Designing a minibinder against MraZ

A tyrosine on a surface loop marks one end of this site on MraZ, a transcriptional regulator from Ignavibacteriota. Beside it runs a helix bearing arginines and hydrophobic side chains, and an acidic strand closes the other end. The structures and outcomes described here are all computed predictions, and none has been checked by experiment.

Target sequence: MSFFQGQETYSIDSKGRVNIPAKMRKMLSNESNETFVVTRGTDNCVVAYPMDEWKKYQTQLQALNQYDEKNRYFLRVLLMWSDEVSLDSQNRISLPKRLIEFAGIDKKVLIMGMVDKIEFWNPETFEESINNFGESYEDVAKFVMTKKED

Starting binder, 93 residues: SEEFRSALRFKYNQLQLVFNMYQNAMKNAASDEQKEEAKKDFKETAEVVLAVAEEQGHLDMVREFRRGLTEGDADPEEMAKLFAEQKAKIAAQ

The binder lays two helices across the site. The first puts F10 against target V37, S82, D83 and E84, Q14 against L79, and L17 and M21 near Q62. The second faces target Y67, R72, R76, L79 and M80. Substitutions always refer to the binder, and each design is built on the best so far, the incumbent.

The first design, V52→I/Q56→E, is predicted to reduce affinity. I52 rests on target M80 just as the valine does, while E56 puts a negative charge near target D83, which the glutamine only grazes. Repulsion is the likely cost, though the two substitutions are not separated.

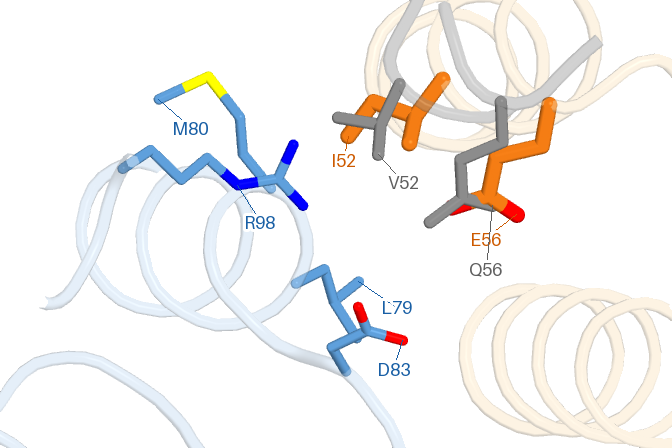
V52→I/Q56→E near target L79, M80 and D83, with old side chains gray, new ones orange and target residues blue. Throughout, dashed lines are the polar contacts of just the one model drawn; a bond that most other predictions lack is treated as absent in the text.

D41→N, compared with the incumbent, produces tighter predicted binding. The aspartate forms salt bridges with target R72 and R76. The asparagine gives these up, stays against R72 and hydrogen-bonds to the backbone of target Q66; binder E37 also loses its bridge to R72. A neutral side chain may suit this spot because it costs less to shield from water than a carboxylate. This design becomes the incumbent.

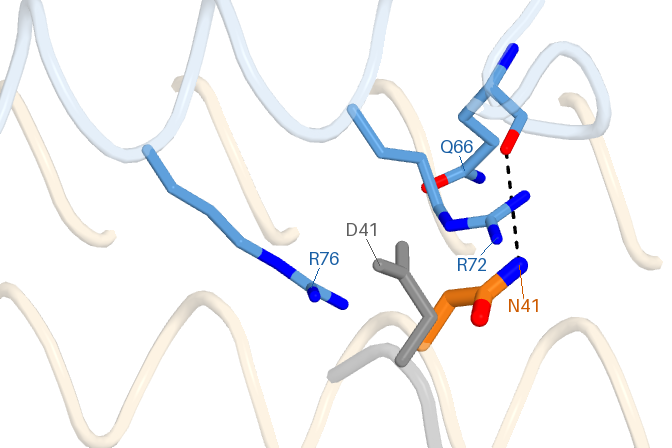
D41→N with target Q66, R72 and R76.

The F10→M/Y22→S variant is expected to bind far less well. M10 meets the same target residues as the phenylalanine, position 22 only brushes target Q66 either way, and binder A38 settles onto Y67. The contacts do not explain the drop. A flexible methionine may replace a flat ring poorly, but the tyrosine could matter too.

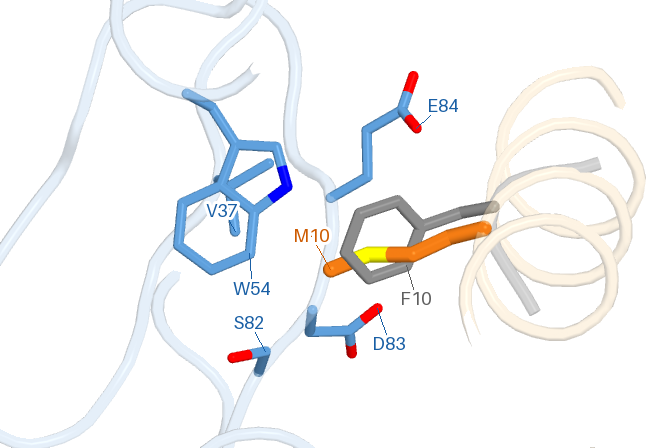
F10→M beside target V37, S82, D83 and E84.

A29→S/N41→Q comes out as affinity-reducing in the prediction. S29, in a binder loop, gains a hydrogen bond to target Y67, and the longer Q41 bonds to R72 and R76 instead of the Q66 backbone. Neither substitution can be singled out, but added hydrogen bonds evidently do not guarantee a better design.

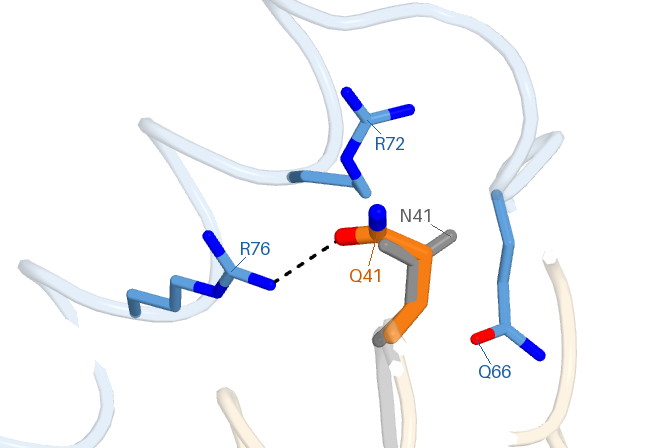
N41→Q with target Q66, R72 and R76.

V18→A/N41→W gives much looser predicted binding, with no reliable placement of the binder. In the incumbent, V18 lies at the fringe of target L79 and N41 sits between Q66 and R72. An indole may be too large there, although trimming V18 could contribute.

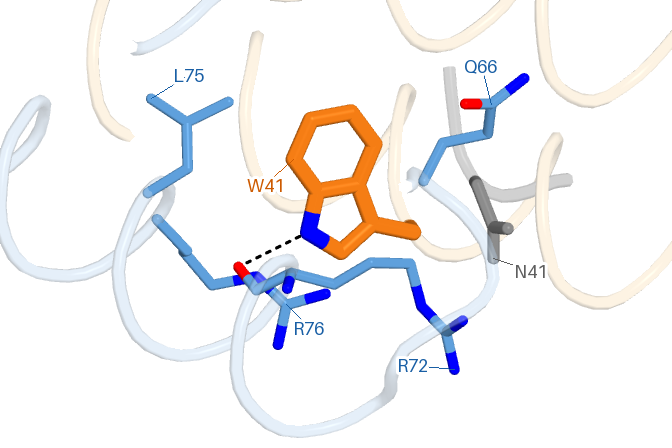
N41→W among target Q66, R72, L75 and R76.

With K11→F/L17→F, the modelled association is weaker. F17 adds target L61 and L75 to the leucine's contacts with Q58 and Q62, and binder E37 regains its bridge to R72. However, F11 cannot make the lysine's hydrogen bond to the target S82 backbone, and binder Q14 lets go of L79. Those losses may outweigh the extra packing.

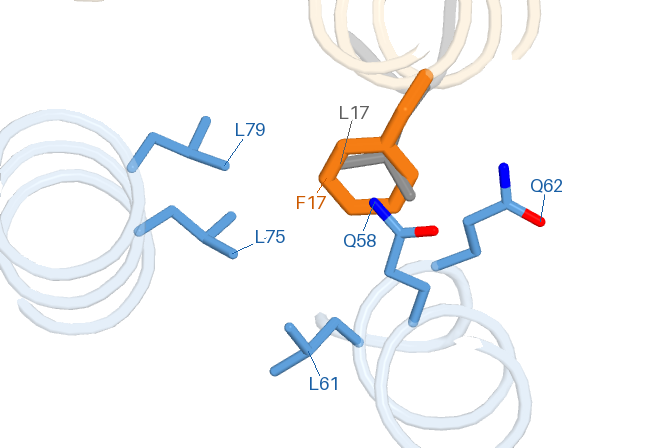
L17→F with target Q58, L61, Q62, L75 and L79.

F10→K is predicted to reduce affinity sharply, and the complex no longer has a well-defined arrangement. Lysine might seem a natural partner for target D83 and E84, but the phenylalanine lies across these residues and V37. Taken with the methionine design, this suggests that the patch wants a broad nonpolar face more than an opposite charge.

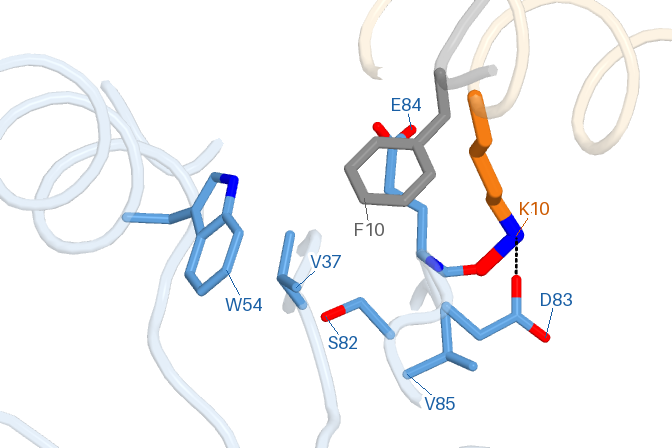
F10→K near target V37, W54, S82, D83 and E84.

E44→D/T45→D produces predicted binding about equal to the incumbent's. D44 keeps the salt bridge to target R76, and D45 trades the threonine's hydrogen bond and packing on R76 for bridges to R72 and R76. Binder V18 and V48 also come against target L79. The added charge may only repay its own desolvation, and the incumbent stays.

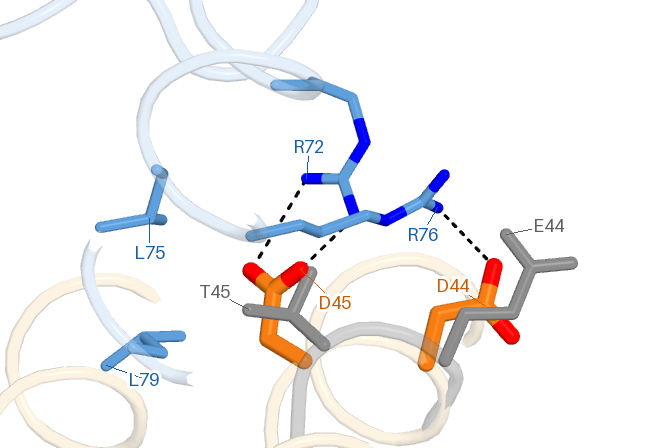
E44→D/T45→D facing target R72, L75, R76 and L79.

The A38→K variant is expected to bind about as well as the incumbent and is not kept. The lysine lies against target Y67, which the alanine hardly reaches. Meanwhile binder N41 leaves R72 and the Q66 backbone for other hydrogen bonds to Q66 and R76, with no net benefit.

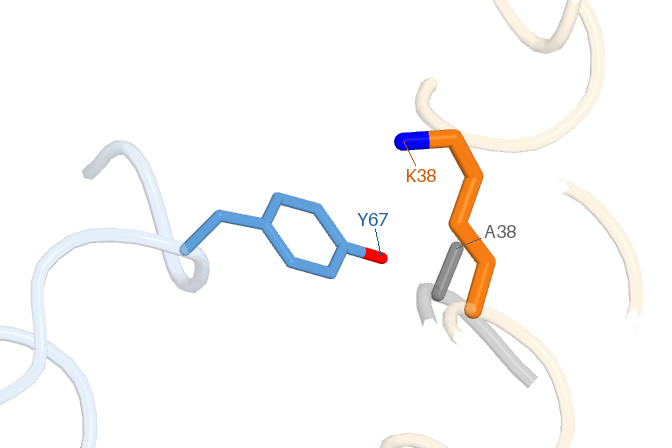
A38→K beside target Y67.

Q14→H registers as a large predicted loss of affinity, with the binder's position left uncertain. The glutamine both rests on target L79 and hydrogen-bonds to its backbone. A shorter, stiffer histidine probably cannot do both.

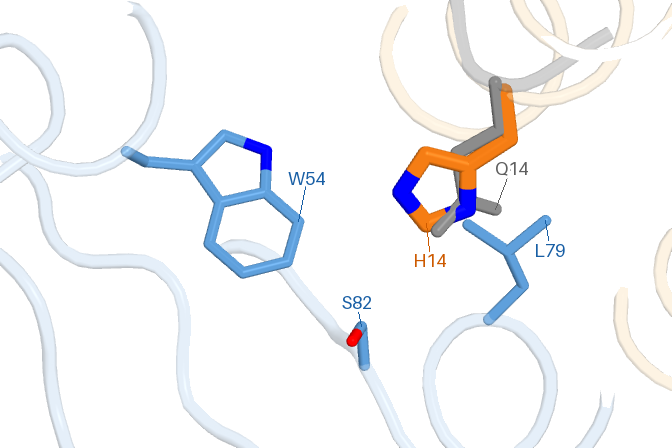
Q14→H near target W54, L79 and S82.

A51→K/E54→A produces tighter predicted binding. Neither position keeps contact with the target, before or after, so the interface offers no explanation. The binder's net charge or helix stability may be involved. Both substitutions are carried forward.

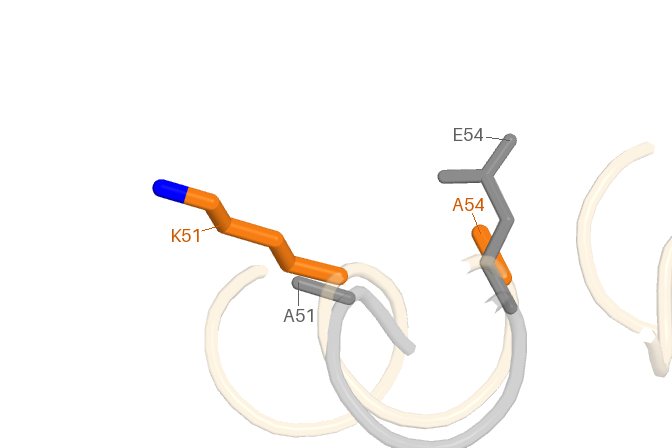
A51→K/E54→A, with no target residue close enough to be drawn.

With E37→K, the modelled association is essentially unchanged, and the incumbent stands. Either side chain lies against target Y67, so the contact seems to depend on the aliphatic stem and not on the charge at its tip.

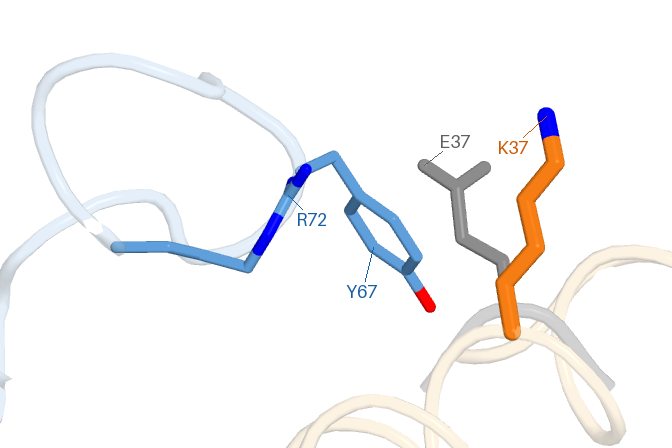
E37→K with target Y67 and R72.

The double mutant E37→K/A38→W is predicted to be affinity-reducing. W38 covers target Q66 and Y67, but K37 loses its hold on Y67 and binder Q34 loses its backbone hydrogen bond to that tyrosine. N41 rearranges as it does with A38→K. Since E37→K alone is neutral, the tryptophan is the likely cause, perhaps by crowding out its neighbours.

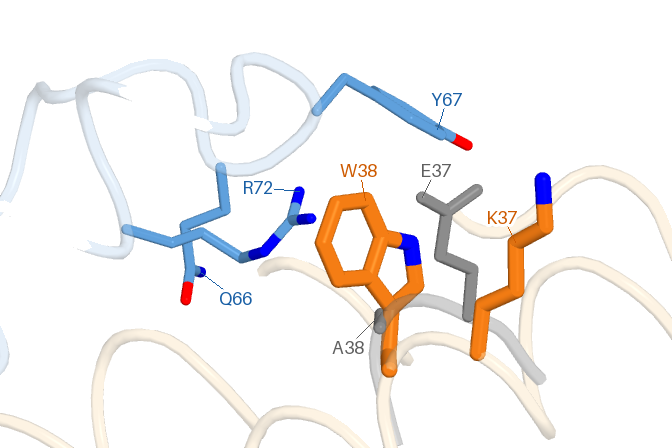
E37→K/A38→W with target Q66, Y67 and R72.

K11→R, against the incumbent, gives tighter predicted binding. In this incumbent the lysine only skims target L79 and S82, whereas the arginine hydrogen-bonds to the S82 backbone and forms a salt bridge with D83. Its longer reach and branched guanidinium plausibly let it serve both at once. This design takes over as the incumbent.

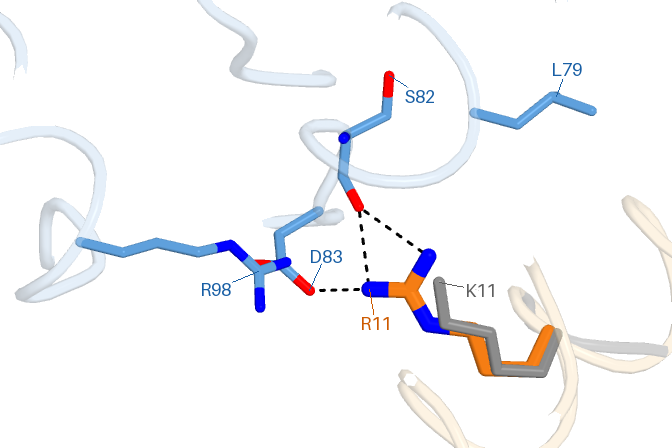
K11→R with target L79, S82 and D83.

The S6→K/L17→R variant is expected to bind far more weakly. The serine's hydrogen bond to target E84 disappears, and K6 makes only glancing contact with E84 and S86. R17 lies against target Q58 and replaces the leucine's packing on Q62 with a hydrogen bond, while binder Q14 gains one to S82. Either losing the serine's bond or putting a charge in the leucine's place could be responsible.

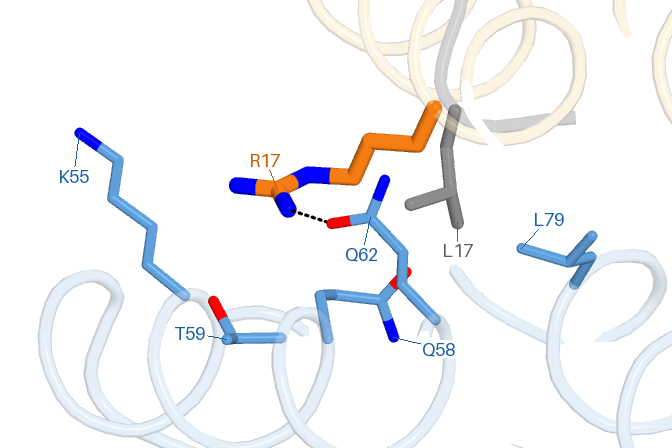
L17→R near target K55, Q58, Q62 and L79.

N41→M is computed to be roughly affinity-neutral and is not adopted. The methionine gives up the hydrogen bond to the target Q66 backbone and packs against Q66, Y67 and R72. That bond is therefore replaceable, which fits the idea that shedding the aspartate's charge is what helps here.

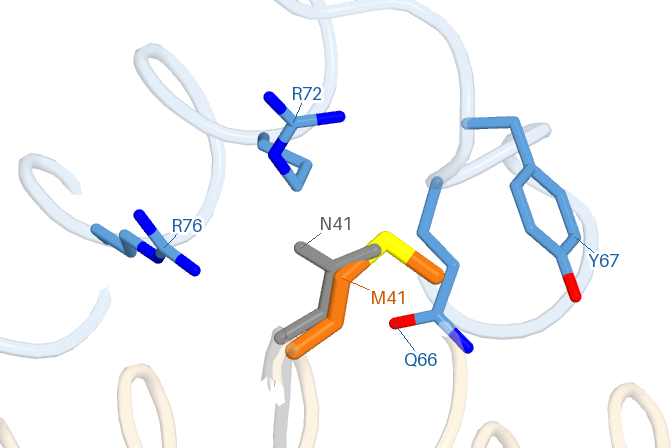
N41→M with target Q66, Y67, R72 and R76.

The best design overall carries K11→R/D41→N/A51→K/E54→A. It is predicted to bind far better than the starting binder, with a confidently modelled interface.

Final sequence: SEEFRSALRFRYNQLQLVFNMYQNAMKNAASDEQKEEAKKNFKETAEVVLKVAAEQGHLDMVREFRRGLTEGDADPEEMAKLFAEQKAKIAAQ

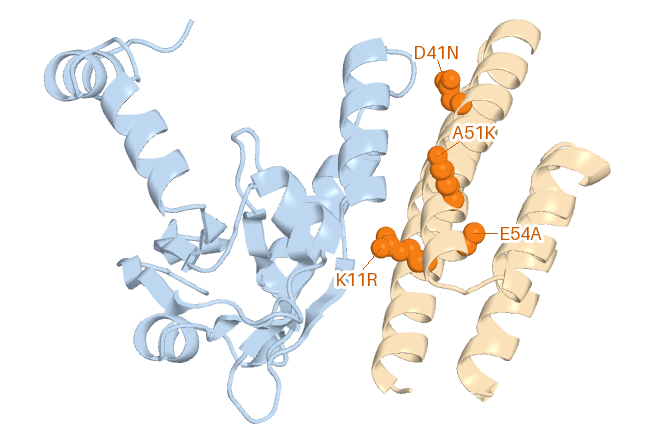
The final complex, with the target pale blue, the binder pale orange and the side chains that differ from the start as orange spheres.

On the binder's first helix, the predictions favor phenylalanine at 10 over the target's V37 patch, arginine at 11 for S82 and D83, and glutamine at 14 for L79. Lysine at 10 and histidine at 14 are the clearest things to avoid. S6 at target E84 and L17 at Q62 look worth keeping, though each is changed only in a pair, and binder M21 packs on target L61, Q62, Q66 and L75.

On the second helix, they favor a neutral side chain of moderate size at 41, asparagine or methionine, with glutamine and tryptophan faring worse in paired substitutions. Binder Q34 and a long side chain of either charge at 37 hold target Y67, while tryptophan at 38 appears to disturb them. Binder E44 and T45 engage target R76, and V48, V49 and V52 cover L79 and M80. Position 56, near target D83, is probably best kept free of negative charge. K51 and A54 help as a pair from outside the interface, whereas extra acid facing the target's arginines brings no predicted gain.